# Substitutions in a minibinder against a bacterial DUF559 domain-containing protein

Target, a bacterial DUF559 domain-containing protein: MSKKRNYIISNPKLKAYARQLRNNSTLAEVLLWQKIKRKALGVGFHRQVPINEFIVDFYCHEIQLAIEIDGSSHDTQYDYDYRRQNILETKGVECIRFEDIAIKKELFSVLLALESKVEQLIKHES

Starting minibinder: SSLFSLEEIKEYEEEFQIAVLAYILLRMIDALENGEADAEEVIKRIEEILPFIEEQERKSKSPSNRAQFRPLYEFYSLLLADIRRQEQ

All structures and outcomes described here were computed predictions, not experimental measurements.

## Glu87Asp

With Glu87Asp engineered into the binder, predicted affinity was essentially unchanged from the starting design, the initial baseline. Glu87, at the end of helix 4, hydrogen-bonded to target Tyr7 and lay against it. The shorter aspartate did the same and added a salt bridge to target Arg5, while binder Ile83 also met Tyr7. These additions brought no evident benefit, and the baseline was kept.

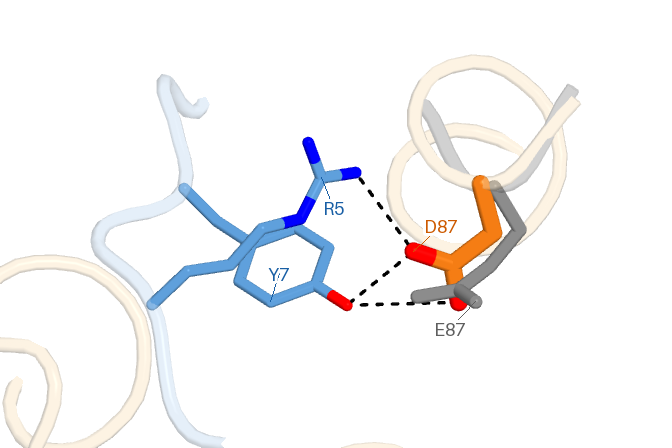
Glu87Asp beside target Arg5 and Tyr7, with the old side chain in gray, the new one in orange and target residues in blue. Only one of the repeated predictions is pictured each time, with dashes for its possible hydrogen bonds; the text counts only contacts that most of the models share.

## Val20Asp and Ile83Leu

Swapping in Val20Asp and Ile83Leu gave a weaker predicted binder. In helix 2, Asp20 hydrogen-bonded to target Gln34, which valine had only grazed; in helix 4, Leu83 settled against target Tyr7. However, binder Leu3 lost its hold on target Lys35, Leu107 and Phe108. That loss may have outweighed the local gains, although neither substitution could be singled out. Both were discarded.

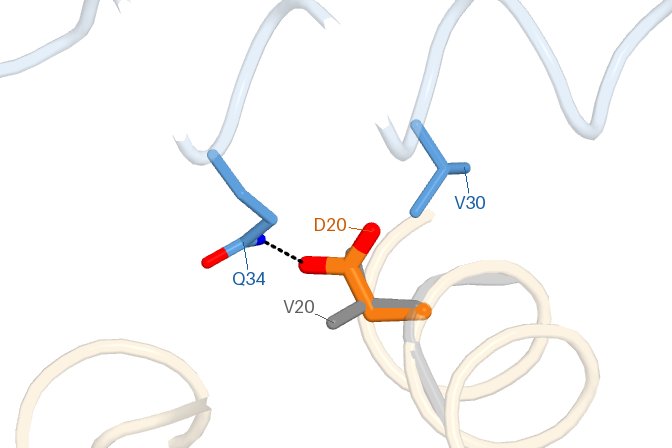
Val20Asp near target Val30 and Gln34, with the old binder superimposed on the new pose.

## Arg27Gln and Leu78Asp

Once Arg27Gln and Leu78Asp were introduced, the binder was predicted to bind far more loosely. Gln27 in helix 2 hydrogen-bonded to the backbone of target Lys104, which arginine had scarcely reached. Asp78 in helix 4 kept leucine's contact with target Asn11 and added a hydrogen bond. These contacts did not explain the decline, though stripping water from a carboxylate at a formerly nonpolar site may have been costly. The candidate was dropped.

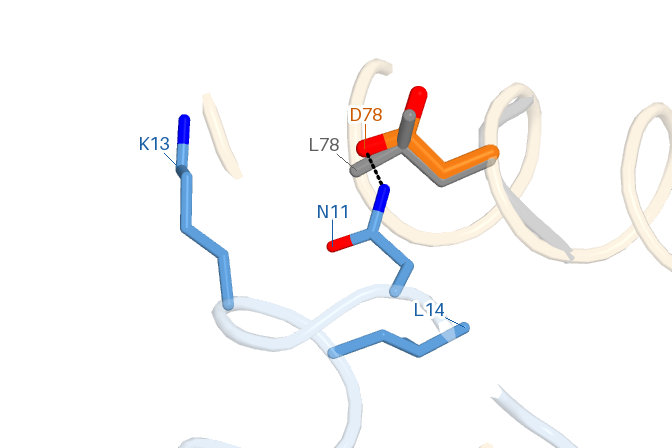
Leu78Asp with target Asn11, Lys13 and Leu14.

## Ala37Gln and Ala39Trp

With Ala37Gln and Ala39Trp in place, modelled binding was weaker than for the baseline. Gln37, in a loop, found no lasting partner, and Trp39 in helix 3 reached only target Tyr7, as alanine had. Binder Glu33, Leu79 and Asp82 gained contacts with that tyrosine, but Glu87 lost it, and binder Leu72 left target Tyr17. The bulky indole may have rearranged the packing unprofitably. Neither substitution was retained.

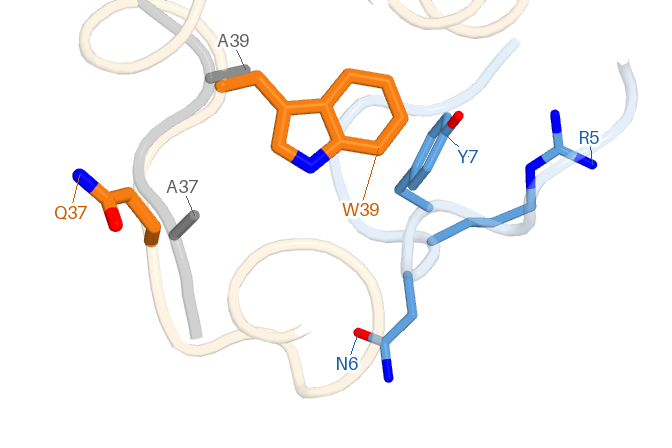
Ala39Trp and Ala37Gln with target Arg5, Asn6 and Tyr7.

## Val20Leu and Ala37Tyr

Engineering in Val20Leu and Ala37Tyr made the binder a much looser predicted partner. Val20 and Ala37 had made only glancing contact with target Gln34 and Lys4, respectively. The candidate could not be placed reliably on the target, so no structural explanation for the effect of the larger side chains was available. The baseline stood.

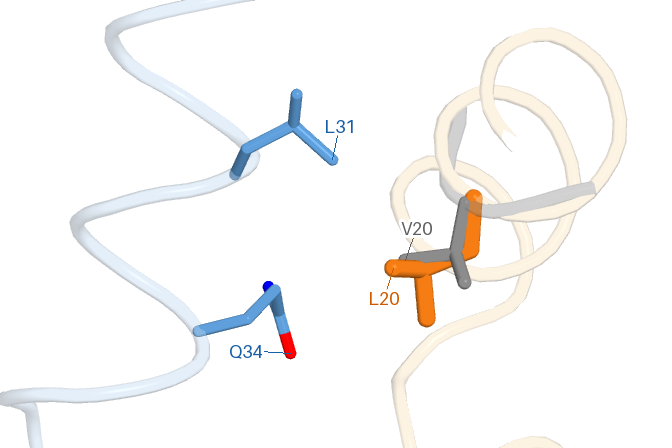
Val20Leu near target Leu31 and Gln34, with the variant superimposed on the earlier design's pose.

## Tyr23Phe and Leu32Lys

The Tyr23Phe and Leu32Lys swaps, both in helix 2, lowered predicted affinity. Phe23 preserved the ring's packing against target Leu31 and Lys104. Lys32 touched target Ile8 but gave up leucine's packing and main-chain hydrogen bond with target Tyr7. Hydrogen bonds from binder Glu33, Gln86 and Glu87 to the same target loop also disappeared. This suggested a loosened grip on the loop, without excluding a cost from the missing hydroxyl. The pair was set aside.

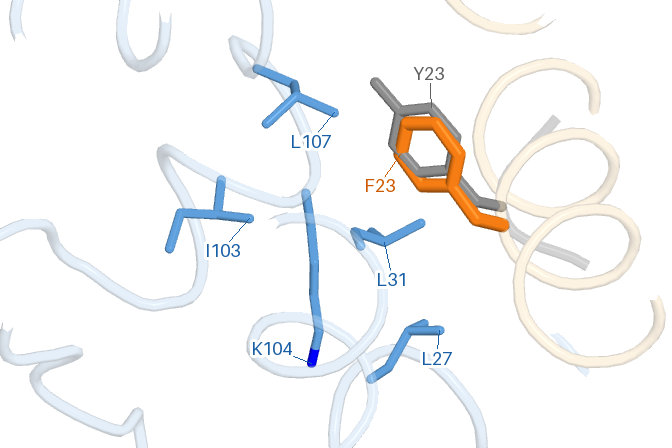
Tyr23Phe among target Leu27, Leu31, Ile103, Lys104 and Leu107.

## Leu3Ala and Tyr23Phe

Once it carried Leu3Ala and Tyr23Phe, the binder was expected to hold the target more loosely. Ala3, in the N-terminal loop, kept the backbone hydrogen bond to target Lys35 and contact with Phe108 but no longer reached Leu107. Phe23 added target Leu27 to its previous partners. Reduced hydrophobic cover at position 3 was a plausible cause, though Tyr23Phe had now appeared in two unfavorable candidates. Neither change was kept.

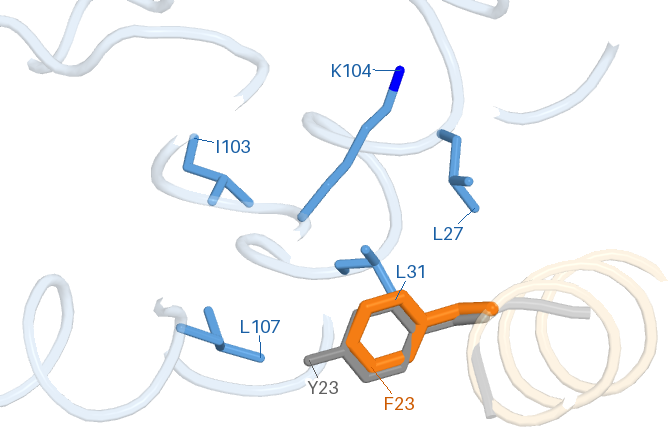
Tyr23Phe in this candidate, with target Leu27, Leu31, Ile103, Lys104 and Leu107.

## Phe16Gln and Glu33Gln

With Phe16Gln and Glu33Gln in helix 2, computed binding was about the same as for the baseline. Gln16 stayed against target Gln34 but lost Val30. Gln33 kept its contacts with target Asn6 and Ile9 but, being neutral, lost the salt bridge to Arg22. Neither the ring nor the charge appeared essential, the latter perhaps because binder Asp30 also paired with that arginine. The baseline was unchanged.

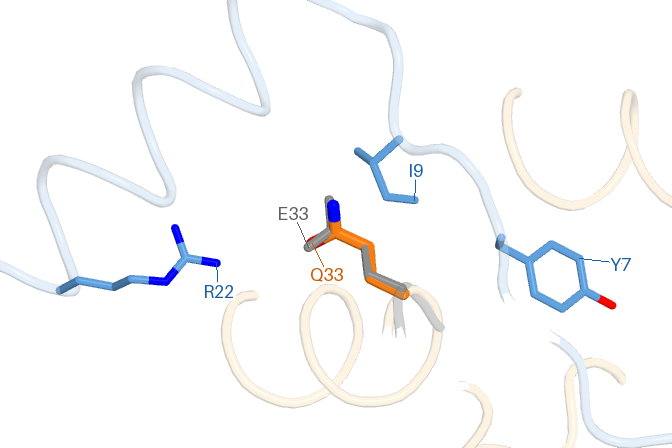
Glu33Gln with target Tyr7, Ile9 and Arg22.

## Ala37Ser

Introducing Ala37Ser alone yielded a looser predicted partner for the target. Alanine had brushed target Lys4, and serine made similarly faint contact with Lys3, Lys4 and Arg5. The contacts did not account for the result; an effect on the binder's own loop between helices 2 and 3 was one possibility. Alanine was retained.

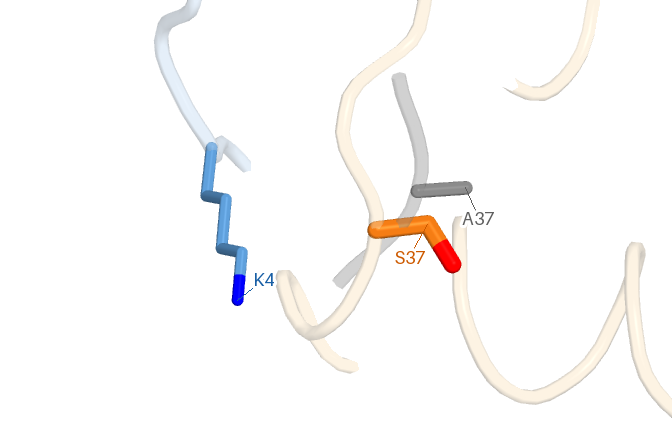
Ala37Ser beside target Lys4.

## Phe16Ala and Asp82Glu

Swapping in Phe16Ala and Asp82Glu produced a stronger predicted binder. Asp82 in helix 4 had hydrogen-bonded to the backbone of target Ser10. Glutamate, one methylene longer, kept that bond, added another to the serine and lay against target Ile9. Ala16 retained target Gln34 but lost Val30. Elsewhere, binder Leu78 gained target Lys13 and Leu14, binder Asp38 met target Ser2, and binder Ile29 left Leu14.

Glutamate's longer reach offered the simplest explanation, but the substitutions were not tested separately. Both entered the new baseline.

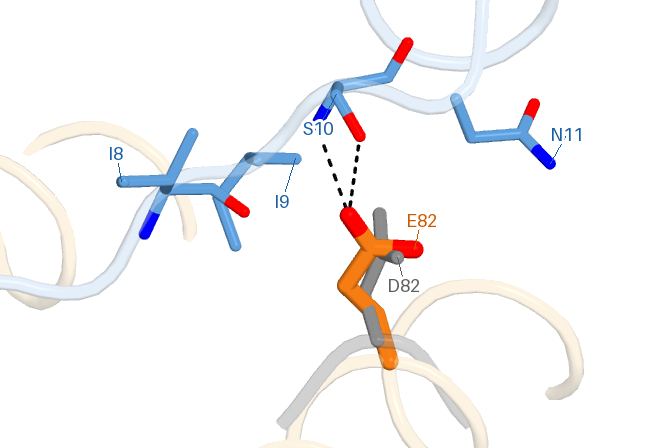
Asp82Glu with target Ile8, Ile9, Ser10 and Asn11.

## Tyr23Trp and Pro71Lys

Once Tyr23Trp and Pro71Lys were added, the binder was predicted to bind more tightly. Trp23 preserved tyrosine's contacts with target Leu31 and Lys104, including a hydrogen bond to the Lys104 backbone, and extended to Leu27 and Leu107. An indole offers a broad nonpolar face and a hydrogen-bond donor, which probably suited this leucine-rich patch. Binder Arg27 gained target Lys105, while binder Ala16 left target Gln34.

Lys71 only skimmed target Tyr17, but replacing a proline that had no steady partner may have stabilized helix 4. The pair was carried forward.

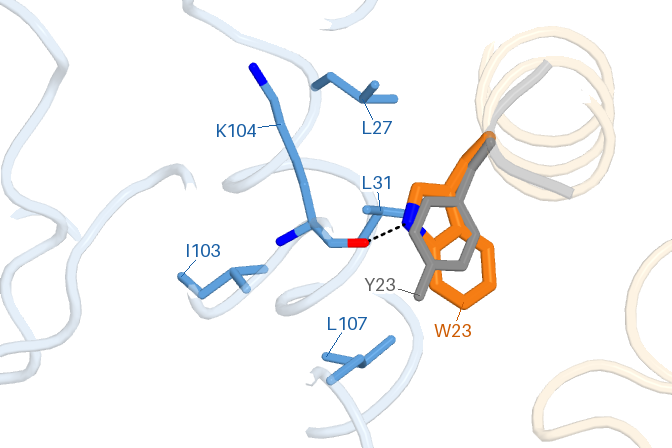
Tyr23Trp among target Leu27, Leu31, Ile103, Lys104 and Leu107.

## Phe75Met and Gln86Glu

With Phe75Met and Gln86Glu in helix 4, predicted binding roughly matched the baseline. Methionine covered target Lys13, Leu14 and Tyr17 as phenylalanine had, suggesting that a ring was not required. Glu86, lacking an amide donor, lost the hydrogen bond to the backbone of target Ile8. Binder Leu78 and Glu82 gained target Asn11, whereas binder Ile29 and Glu87 lost packing against target Ile9 and Tyr7, respectively. These shifts may have cancelled, and the candidate was not adopted.

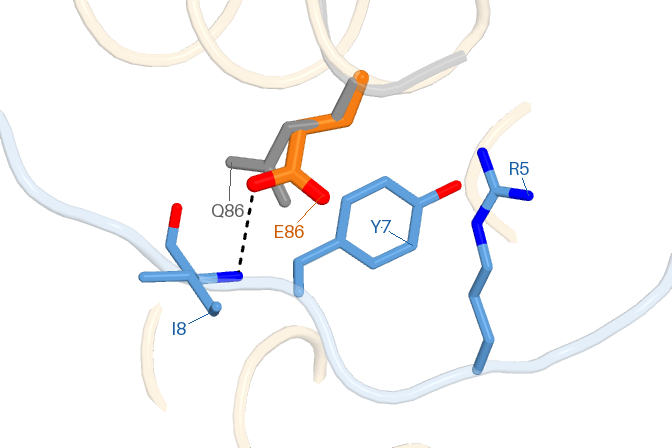
Gln86Glu with target Arg5, Tyr7 and Ile8.

## Ala37Leu and Leu78Tyr

Engineering in Ala37Leu and Leu78Tyr left expected affinity about where it was. Leu37 remained peripheral, just reaching target Lys3, and Tyr78 rested on target Lys13 and Leu14 as leucine had. The added bulk appeared tolerated but found no new partners, and the baseline was kept.

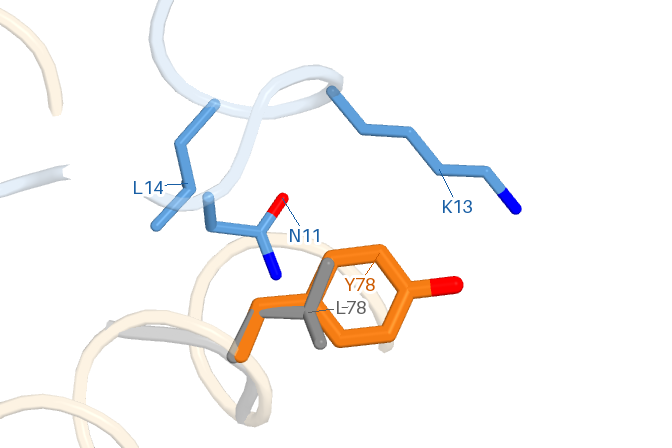
Leu78Tyr with target Asn11, Lys13 and Leu14.

## Leu79Met and Glu87Gly

After the Leu79Met and Glu87Gly swaps in helix 4, the candidate was modelled to bind much like the baseline. Met79 kept target Leu14 and added Ile9. Gly87 gave up glutamate's salt bridge to target Arg5 and its hydrogen bond and packing with Tyr7. Either those terminal interactions mattered little or methionine compensated for them. Neither substitution was carried forward.

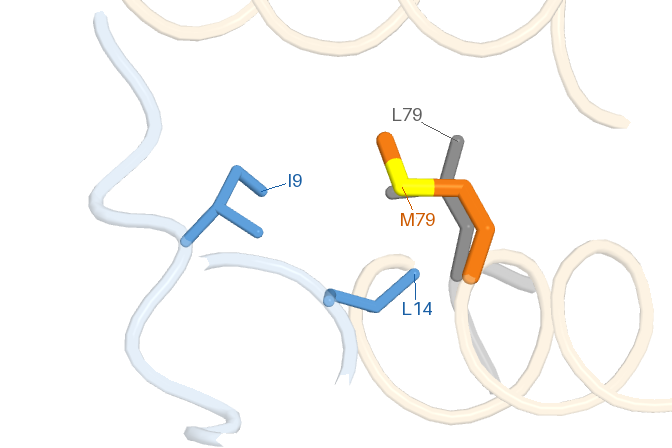
Leu79Met with target Ile9 and Leu14.

## Trp23Asp and Asp30Tyr

Once Trp23Asp and Asp30Tyr were introduced, predicted binding became far looser. Of tryptophan's partners, Asp23 retained only target Leu27. Tyr30 forfeited the salt bridge to target Arg22 and made no stable replacement contact. Binder Leu3 also detached from target Lys35, Leu107 and Phe108, although binder Glu13 paired with target Lys37 and binder Ala16 regained target Gln34. A charge in the hydrophobic patch and the broken ion pair could each have contributed. The candidate was rejected.

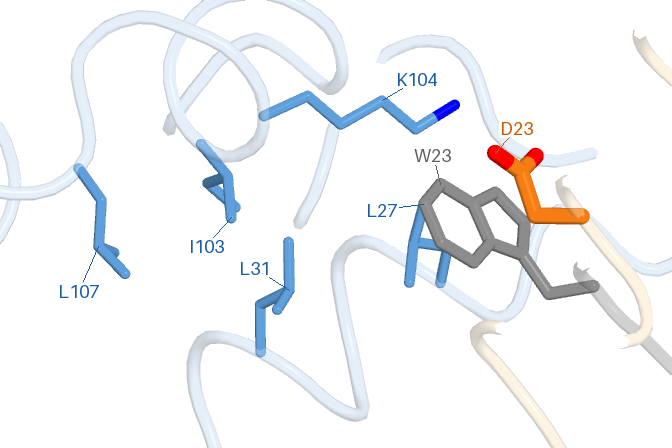
Trp23Asp among target Leu27, Leu31, Ile103, Lys104 and Leu107.

## Ala19Phe

With Ala19Phe in place, predicted binding was stronger than for the baseline. Ala19, one turn from Trp23 in helix 2, had contacted only target Val30, whereas the phenyl ring also covered Thr26 and Leu27. The gain was attributable to this lone substitution, which probably extended the buried nonpolar surface beside the tryptophan. The candidate became the baseline.

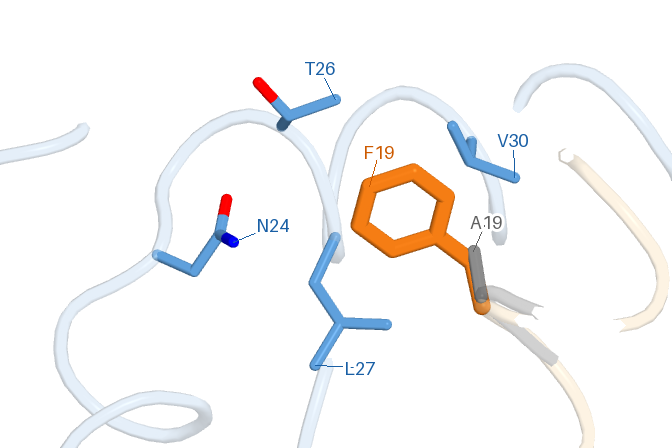
Ala19Phe with target Asn24, Thr26, Leu27 and Val30.

## Phe19Ala and Trp23Tyr

Engineering in the reversions Phe19Ala and Trp23Tyr gave a far looser predicted partner. Ala19 lost target Thr26 and Leu27. Tyr23 still contacted target Leu31 and hydrogen-bonded to the Lys104 backbone, but no longer reached Leu27 or Leu107. The decline exceeded the gain from Ala19Phe alone, suggesting that tryptophan contributed in its own right. Phe19 and Trp23 were retained.

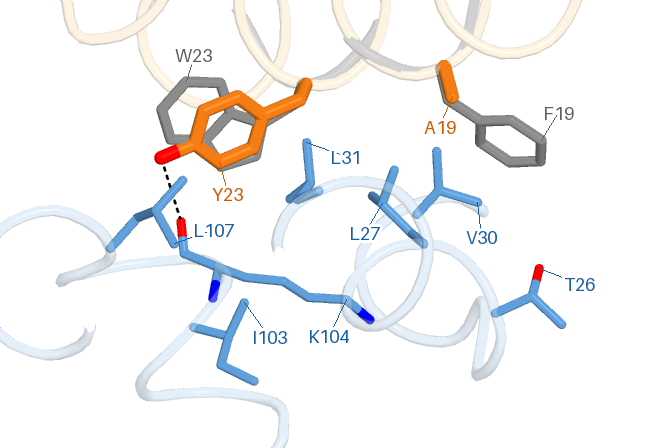
Trp23Tyr and Phe19Ala with target Thr26, Leu27, Val30, Leu31, Lys104 and Leu107.

## Leu3Lys and Ala39Ile

Swapping in Leu3Lys and Ala39Ile left a much weaker predicted binder. Like alanine earlier, Lys3 kept its contacts with target Lys35 and Phe108 but lost Leu107. Ile39 lay against target Tyr7 as Ala39 had, while binder Glu82 lost its packing on target Ile9. Poorer hydrophobic contact at position 3 and crowding at position 39 were both consistent with earlier candidates. Neither change was kept.

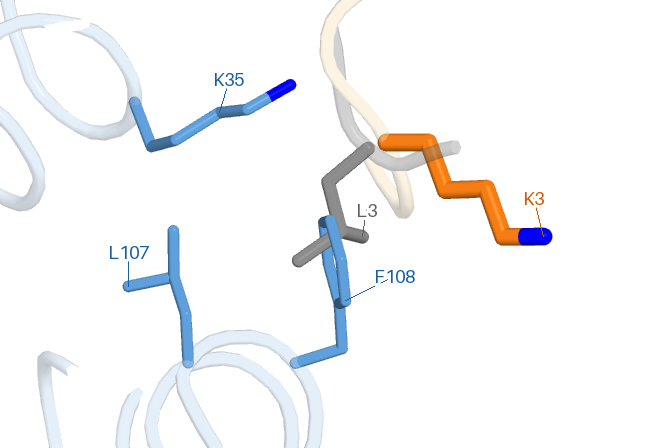
Leu3Lys with target Lys35, Leu107 and Phe108.

## Final design: Phe16Ala, Ala19Phe, Tyr23Trp, Pro71Lys and Asp82Glu

The best design combined these five substitutions. It was predicted to bind far better than the starting design, and its interface was modelled with confidence.

Final sequence: SSLFSLEEIKEYEEEAQIFVLAWILLRMIDALENGEADAEEVIKRIEEILPFIEEQERKSKSPSNRAQFRKLYEFYSLLLAEIRRQEQ

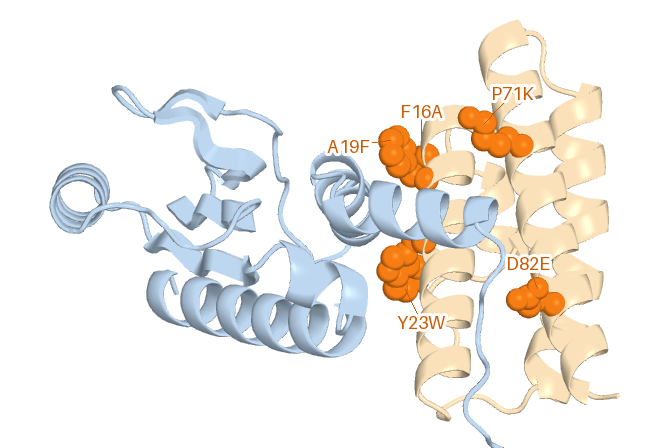
The final complex, with the target in pale blue, the binder in pale orange and side chains that differ from the start as orange spheres.

## What the predictions favored

The predictions most clearly favored large aromatic side chains on helix 2, facing the target's hydrophobic patch at Leu27, Val30, Leu31 and Leu107. Binder Phe19 and Trp23 covered this surface, with tryptophan also hydrogen-bonding to the target Lys104 backbone. Binder Leu3 extended the cover to target Phe108, and every candidate in which position 3 lost target Leu107 fared worse. Binder Phe4, Leu25 and Leu26 supplied further nonpolar contacts but were never varied, while an acidic residue at position 30 paired with target Arg22.

The target's N-terminal loop was held by backbone hydrogen bonds and packing around its Tyr7 and Ile9. The favored binder presented leucine at position 32, a small residue at 39 and a glutamate at 82 long enough to engage both target Ile9 and Ser10. Nonpolar or aromatic side chains at binder positions 75, 78 and 79 covered target Leu14, with some latitude in their identity. Positions 16, 33, 86 and 87 also tolerated the changes tried.

The predictions argued against charges at binder positions 3, 23, 32 and 78, loss of Asp30, bulk at 39 and the replacements tried at 20, although all of that evidence came from paired substitutions. Serine at 37 was unfavorable on its own despite little target contact. Added hydrogen bonds or salt bridges did not reliably help; each improved candidate broadened its packing while preserving the existing hydrogen bonds to the target's backbone.